Biochemist: The target is the molybdopterin synthase sulfur carrier subunit from Lewinellaceae: MEKITLLCFGVARDITGAGNVSLHLRPRPSVADVRQQLIADYPAFGELVSFAIARNEEYADPDEVVENGDVLAIIPPVSGG

The starting antibody Fv, numbered sequentially along each chain, is: VH: EVQLVESGGGLVQPGRSLRLSCAASGFTFSSYSMNWVRQAPGKGLEWVSGISHDGSRTSYADSVQGRFTISRDNGKNSLYLQMNSLRAEDTALYFCAKEGGGVASLFALDVWGQGTMVTVSS VL: QSELTQPRSVSGSPGQSVTISCTGSSSNPYLMVFVHWYQQHPGKAPKLLISGKNKRASGVPDRFSGSKSGNTASLTISGLQAEDEADYYCQSLDFEADVLVFGTGTDVTVL

Backbone model:
């Protein structure tokens, strides 16, 4: 199992109660796997209109593989921006 | 053209209150988080307070917590800073600043006003 | 509150390169995740120069570049010009405290 940490701000911080959260997944998970596990651990994310995962300061595609040392962030819904 | 124009600065005595305003134009104000940043004469930049796009989340520097209140009126495209119990160390040029959009610009302040000067002196 | 430490001043001759460091405390492992850079000329408002790793704001020449390693971010000005004489600040988000943090500032002098 691999520990994956995501940074939390805005509504994501409200949902998790912290500035970061850790998920445990099999090695080399996809971003889609991370998203799915996040919703499993924190069901309130499934109730958002949308949210994205950023990987290394860029929006990540669902099929991207998370590498060791990557920095992930939960990007809550924003308009206009 | 994106513009931020601060007003409401002035000379006040310690312990008094002052309310700063920032008028925004040239962008969809209600889509962006906003911040106040101050700079004491001859000193560096100090973040003061931030407010989310819908006003539901606010944050404050320790130095102003409990004394200052940030607010916004999205119907008027305006940001405010209510400053109570002013102290000499609050003397500074106060800037209104807009957060950027996009992941690479997260928490970056991409547009700034020219500032309004607050002087707290006996 | 966390602090971002910068050298007080750096200087260089026209055409040289200068580098400004911005260092966060190692006790806050997420302080240096998103780091931005601002330029401030005397009497003017700050201007966003570089956001994140190395995204230049509109109108910023490519002689300004950013990099990051560990708990240190760096701004490099290559081909230093007279108009680069200004104060420079880094800035981040402290995720633990949910606040923005500015660096201590660096005065760049062109000799």
């Amino acid at each position: 199992m691999e520990k994956i940490t995501l940074l939390c701000f805005g509504v994501a911080r409200d949902i998790t109660g912290a500035g970061n959260v850790s998920l445990h997944l099999r090695p080399r998970p996809s971003v889609a796997d991370v998203r799915q596990q996040l919703i499993a651990d924190y069901p309130a994310f499934g109730e958002l209109v949308s949210f994205a995962i950023a990987r290394n300061e860029e929006y990540a595609d669902p099929d991207e593989v998370v590498e060791n040392g990557d920095v992930l962030a939960i990007i809550p819904p924003v308009s206009g921006g | 053209e994106v513009q931020l124009v601060e007003s409401g600065g002035g000379l006040v005595q310690p312990g008094r209150s002052l309310r700063l305003s920032c008028a925004a134009s040239g962008f969809t104000f209600s889509s962006y988080s906003m911040n106040w940043v101050r700079q004491a004469p001859g000193k560096g930049l100090e973040w003061v307070s931030g407010i989310s796009h819908d006003g539901s989340r606010t944050s404050y520097a320790d130095s102003v917590q409990g004394r200052f209140t940030i607010s916004r009126d999205n119907g008027k495209n305006s940001l405010y800073l209510q400053m109570n119990s002013l102290r000499a160390e609050d003397t500074a040029l106060y800037f209104c600043a807009k957060e950027g959009g996009g992941v690479a610009s997260l928490f970056a302040l991409d547009v700034w006003g020219q500032g309004t000067m607050v002087t707290v002196s006996s | 509150q966390s602090e971002l430490t910068q050298p007080r001043s750096v200087s260089g001759s026209p055409g040289q390169s200068v580098t400004i460091s911005c260092t966060g405390s190692s006790s806050n492992p997420y302080l240096m995740v998103f780091v931005h850079w601002y330029q401030q000329h005397p009497g003017k408002a700050p201007k966003l120069l570089i956001s994140g790793k190395n995204k230049r704001a509109s109108g910023v020449p490519d002689r300004f570049s950013g990099s990051k390693s560990g708990n240190t971010a760096s701004l490099t000005i290559s081909g230093l010009q007279a108009e680069d004489e200004a104060d420079y600040y880094c800035q981040s988000l402290d995720f633990e405290a949910d606040v923005l943090v500015f660096g201590t500032g660096t005065d760049v002098t062109v000799l």

Structural biologist: Every structure and binding outcome here is a prediction, and nothing is measured.

Biochemist: What does VH S33K do in the first round?

Structural biologist: The serine, in CDR-H1, has no stable contact with the target. The mutation is computed to be favorable and enters the reference, our best design so far. Lysine finds no steady partner either. Elsewhere, VL Y30 gains target T5 and VH V103 loses target A54, so any benefit may be indirect.

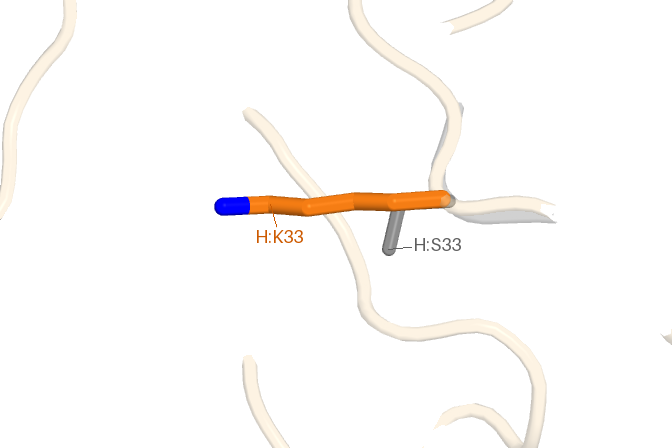
VH S33K is shown with the old side chain gray and the new one orange, with no target residue (blue in other close-ups) near enough to draw. These views use one predicted model apiece and draw its polar contacts as dashes; the text follows the consensus of the predictions, so the two can differ.

Biochemist: What about VH S31G with VL V33F?

Structural biologist: VH S31 grazes target S79 and G80, while VL V33 rests against target L7 and V71. The ranking is essentially unchanged, so the reference stays. Glycine makes no lasting contact, and phenylalanine keeps valine's partners while adding target L72 and A73. There seems to be room for a larger hydrophobic group, without evident benefit in this pairing.

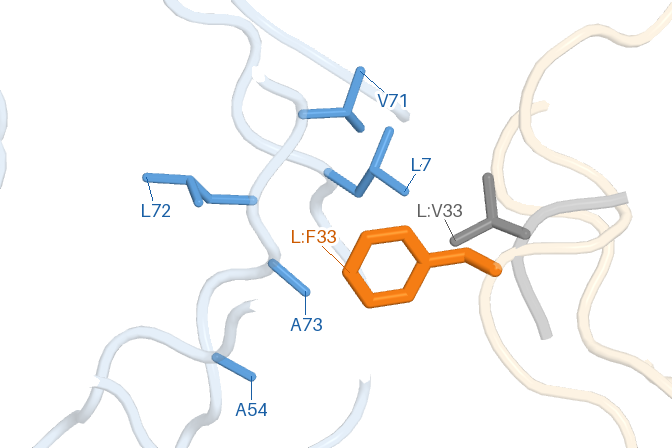
VL V33F is shown beside target L7, A54, V71, L72 and A73.

Biochemist: And VH H53N with VH V103E?

Structural biologist: VH H53 lightly touches target S79, and VH V103, in CDR-H3, packs against target E57, E58 and Y59. This variant ranks far lower and is dropped. It has no reliably predicted placement, so its contacts are unknown. A glutamate beside two target glutamates could be repelled, though the histidine replacement may also contribute.

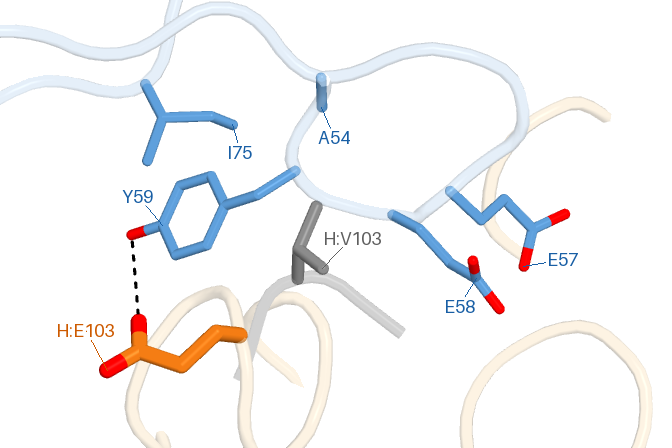
VH V103E appears with target A54, E57, E58, Y59 and I75.

Biochemist: How do VH G101T, VL Y30P and VL E96N fare together?

Structural biologist: VH G101 has no steady partner, VL Y30 lies against target T5, L7 and N20, and VL E96 makes a backbone hydrogen bond to target R13. The modelled interface improves, and all three join the reference.

Threonine still lacks a steady contact, asparagine keeps the backbone bond, and proline only brushes target L7. Nearby, however, VL N28 now hydrogen-bonds to target N20, and VL P29 meets target G19 and N20. Proline restricts the backbone and may reshape CDR-L1, but no single mutation can take the credit.

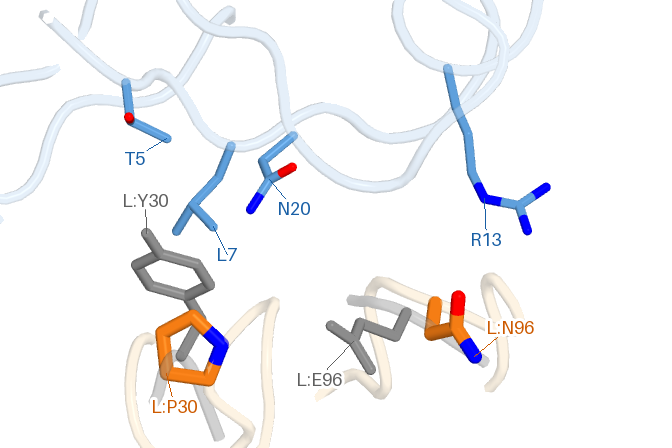
VL Y30P and VL E96N are shown with target T5, L7, R13 and N20.

Biochemist: What happens with VL N28R and VL L93I?

Structural biologist: VL N28 holds that hydrogen bond to target N20, and VL L93 just reaches target F9. The predicted effect is negative, so neither is kept. Both new residues lack stable contacts. VH T101 gains target G80, but VL P29 loses target G19 and N20, and VL F34 loses target A73. A loosened CDR-L1 is a plausible cause.

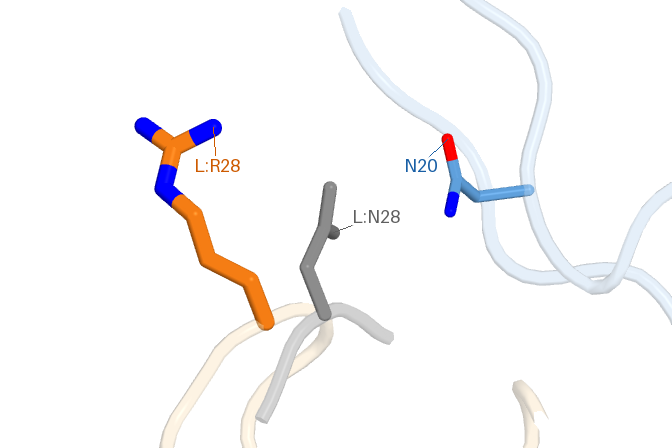
VL N28R is drawn with target N20.

Biochemist: What comes of VH D54Q, VH V103R and VL G52H?

Structural biologist: VH D54 has no regular partner, VH V103 sits against target E57, E58 and Y59, and VL G52 skims target E57. The combination is computed to be strongly unfavorable, and the reference stands. No trustworthy arrangement of the complex emerges. Both charges at VH 103 now accompany large setbacks, suggesting a need for a compact nonpolar side chain, although neither is tested alone.

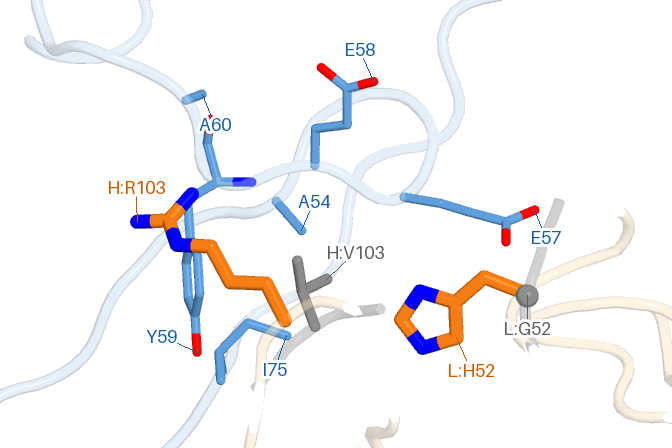
VH V103R and VL G52H are laid onto the earlier design's pose, near target residues including E57, E58 and Y59.

Biochemist: What about VH K33S with VH A104S?

Structural biologist: Neither original residue contacts the target consistently. The pair ranks much lower and is discarded. VH S33 has no steady contact and VH S104 grazes target E57, while VL N28 loses its bond to target N20 and VL P29 leaves target G19. The local contacts do not explain so large a drop.

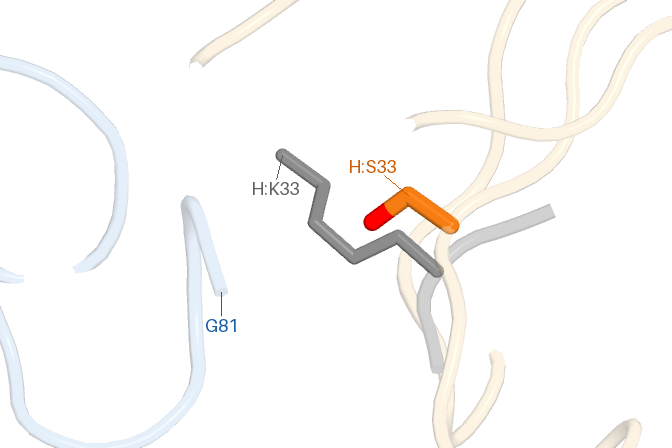
VH K33S is shown with target G81.

Biochemist: And VL G52R with VL L93F?

Structural biologist: The glycine, in CDR-L2, and the leucine, in CDR-L3, make only glancing contact with target E57 and F9, respectively. Here the predicted effect is positive, and this becomes the reference.

Arginine hydrogen-bonds to the backbone of target E57 and forms a salt bridge with target E58, while phenylalanine packs against target F9. VL V33 and F34 gain contacts with target E57, though VL K53 loses its backbone bond there. VL N28 and P29 give up target N20 and G19, respectively. Charge pairing and aromatic packing both plausibly help, in shares this round cannot separate.

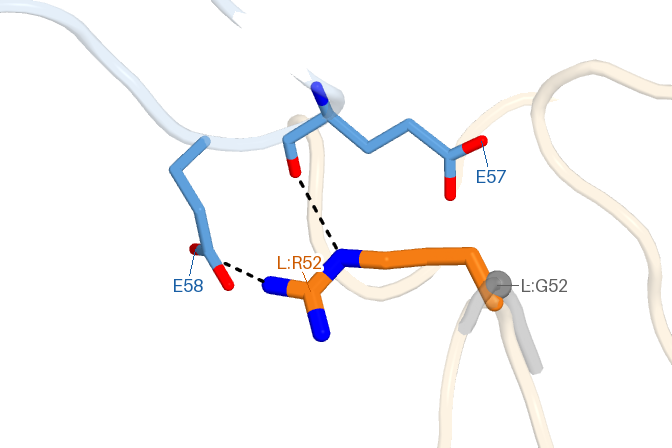
VL G52R appears beside target E57 and E58.

Biochemist: How about VH S31Q, VH L106I and VL V33R?

Structural biologist: VH S31 has no stable partner, VH L106 rests on target F9, and VL V33 contacts target L7, E57 and V71. The modelled interface deteriorates sharply, so the reference is retained. Glutamine brushes target V78, and isoleucine keeps target F9 while adding I75. Arginine holds only target V71, and VL P29 loses target L7 and N20. A long, charged side chain probably suits this largely hydrophobic patch poorly, whereas phenylalanine appears tolerated.

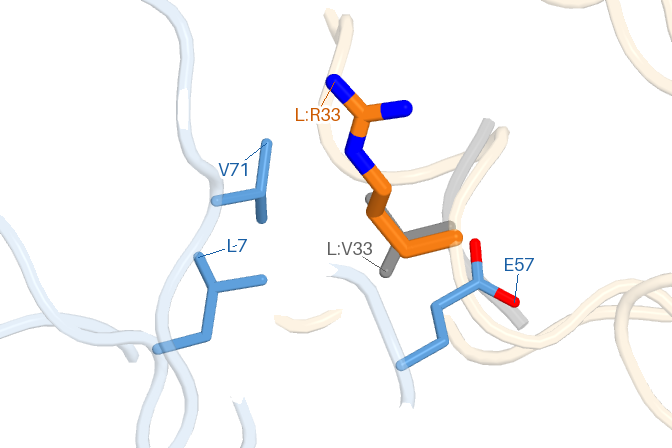
VL V33R is shown with target L7, E57 and V71.

Biochemist: What do VL R52G, VL K53S and VL A97R do?

Structural biologist: VL R52 and K53 both form salt bridges with target E58, and they bond to the backbones of target E57 and N56, respectively. The lysine also leans on target E57, while VL A97 has no steady contact. The set is computed to be unfavorable and is left behind. Serine hydrogen-bonds to target E57, glycine hardly reaches it, and the new arginine finds no partner. Losing both salt bridges is the likely cost.

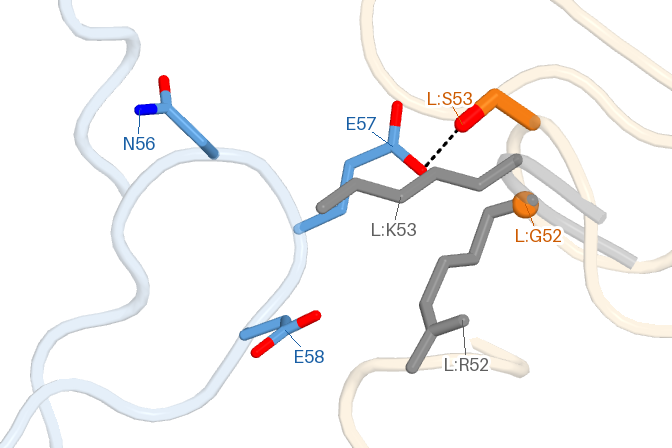
VL K53S and VL R52G are drawn with target N56, E57 and E58.

Biochemist: And VH S31T alone?

Structural biologist: The serine has no persistent target contact. The predicted effect is about neutral, leaving the reference as it is. Threonine makes none either, so its extra methyl group seems to matter little.

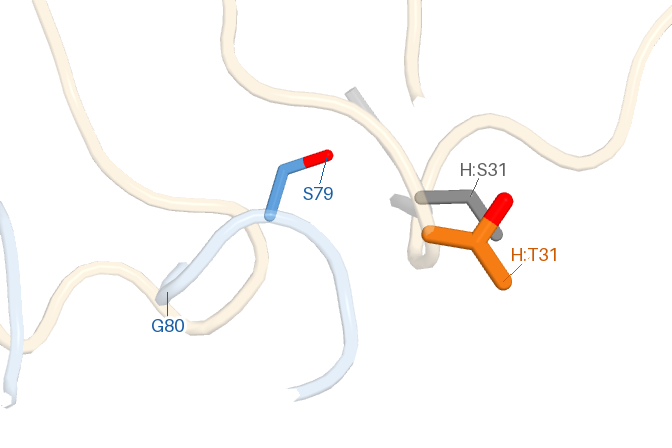
VH S31T appears with target S79 and G80.

Biochemist: What follows from VH T101G, VL P29K and VL N96E?

Structural biologist: VH T101 skims target G80 and G81, VL P29 packs against target L7 and N20, and VL N96 has a backbone bond to target R13. The variant ranks far below the reference and is not adopted. Glycine brushes target S79 and glutamate preserves the backbone bond, but lysine loses proline's contacts. VL V33 and F34 also lose interactions with target E57, and VL K53 with target N56. Removing the proline may unsettle the VL loops, though the two reversions could matter too.

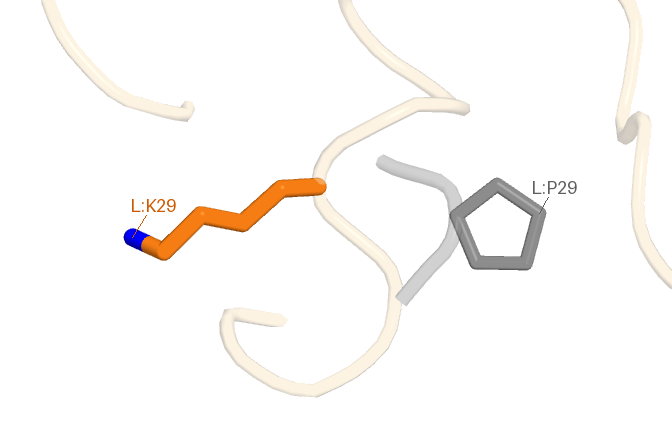
VL P29K is shown with the old binder laid onto the new pose and no target residue close enough to draw.

Biochemist: What about VH K33S, VH H53N and VL P29V?

Structural biologist: In this reference, VH K33 touches target G81, VH H53 rests on target V78, and VL P29 meets target L7 and N20. The modelled interface deteriorates, and none is carried forward. Serine and valine lack stable contacts, and asparagine scarcely reaches target V78. VL D98 gains a salt bridge with target R13, apparently too little to offset the lost packing.

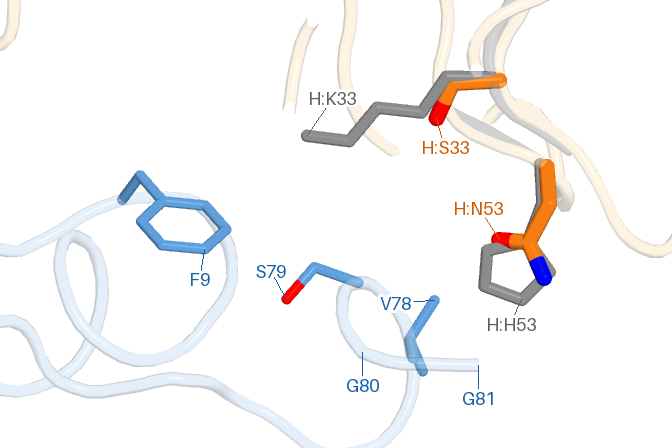
VH H53N and VH K33S are shown with target F9, V78, S79, G80 and G81.

Biochemist: How do VL F34Y and VL F95Y compare?

Structural biologist: VL F34 packs against target E57 and A73, and VL F95 against target L7, C8, F9 and G19. They also make backbone bonds to target E57 and R13, respectively. The predicted effect is strongly negative, so both phenylalanines stay. The tyrosines keep those bonds but lose target A73 and C8, and VL P29 slips off target L7 and N20. An added hydroxyl may be hard to fit or bury at one or both sites.

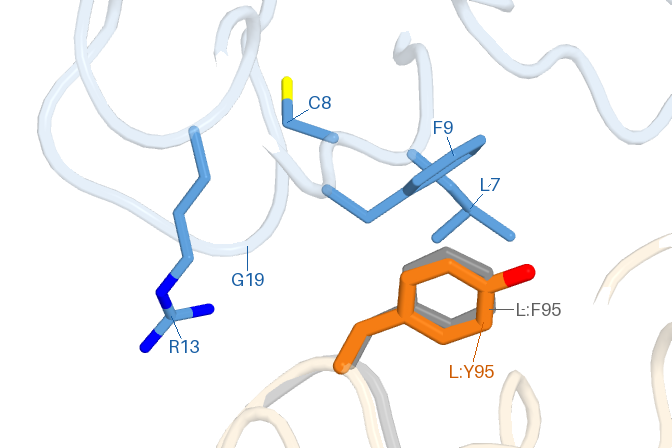
VL F95Y is drawn among target L7, C8, F9, R13 and G19.

Biochemist: What does VL D98Q do?

Structural biologist: The aspartate lies against target R13. The variant ranks about level, and the reference is unchanged. Glutamine contacts target F9 and R13 and bonds to the backbones of target C8 and G10, while VL N28 regains target N20. However, VL F95 and N96 lose their backbone bonds to target R13, so gains and losses may cancel.

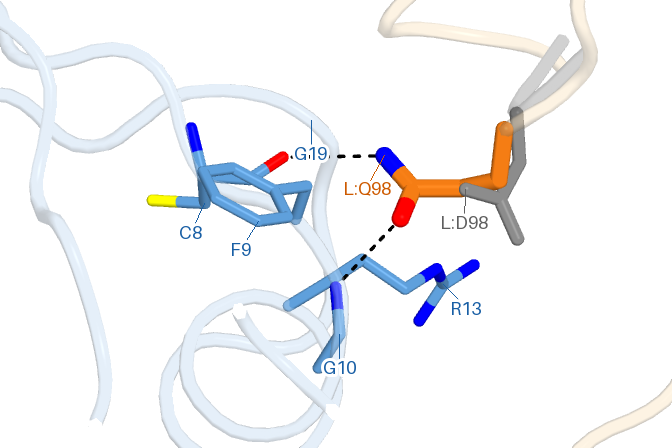
VL D98Q appears with target C8, F9, G10, R13 and G19.

Biochemist: And VH H53S with VL F95S?

Structural biologist: VH H53 sits on target V78, and VL F95 covers target L7, C8, F9 and G19, with its backbone bond to R13. This pair is computed to be highly unfavorable and is set aside. VH S53 only grazes target V78 and S79. VL S95 keeps target R13 and G19, even adding a hydrogen bond to the latter's backbone, but loses target L7, C8 and F9. A small polar group probably cannot replace the ring's packing, although the histidine's loss may share the blame.

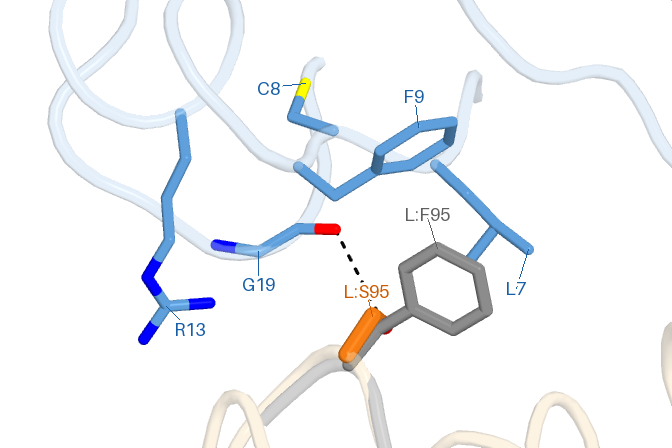
VL F95S is shown with target L7, C8, F9, R13 and G19.

Biochemist: Which design is best overall?

Structural biologist: The reference from round eight, carrying VH S33K and G101T with VL Y30P, G52R, L93F and E96N. It ranks far higher than the start, and its interface is confidently predicted.

Its sequence is: VH: EVQLVESGGGLVQPGRSLRLSCAASGFTFSSYKMNWVRQAPGKGLEWVSGISHDGSRTSYADSVQGRFTISRDNGKNSLYLQMNSLRAEDTALYFCAKEGTGVASLFALDVWGQGTMVTVSS VL: QSELTQPRSVSGSPGQSVTISCTGSSSNPPLMVFVHWYQQHPGKAPKLLISRKNKRASGVPDRFSGSKSGNTASLTISGLQAEDEADYYCQSFDFNADVLVFGTGTDVTVL

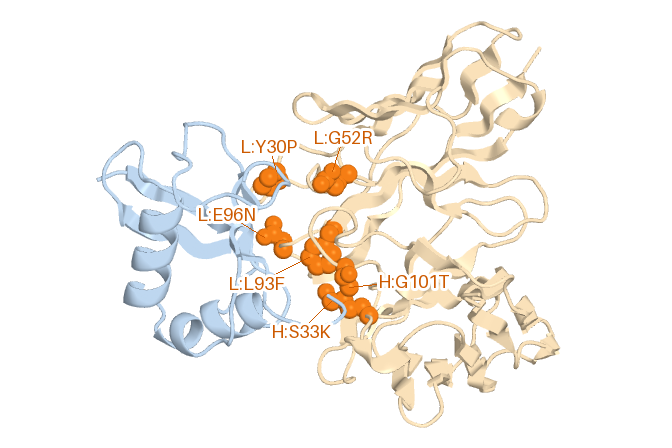
The whole final complex is shown with the target pale blue, the binder pale orange and side chains that differ from the start as orange spheres.

Biochemist: What does this target want from a binder?

Structural biologist: The predictions favor hydrophobic cover for target F9 from VH L106 and F107 and VL F93 and F95, and for target L7 from VL P29, V33 and F95. VL F34 adds packing against target A73. They also favor positive charges placed to meet acidic residues: VL R52 and K53 at target E58, VL K68 at target E57, and VH R57 at target D14. Compact VH V103 fits against target E58 and Y59, while VH K33 and H53 meet the target's C-terminal tail.

Most mutations come in groups, so individual lessons remain inferences. Still, the predictions argue against charge at VH 103 or VL 33, replacing VL P29 or VH K33, stripping the basic pair from CDR-L2, and putting polar groups at VL 34 and 95. They give little reason to trade existing packing or salt bridges for a new hydrogen bond.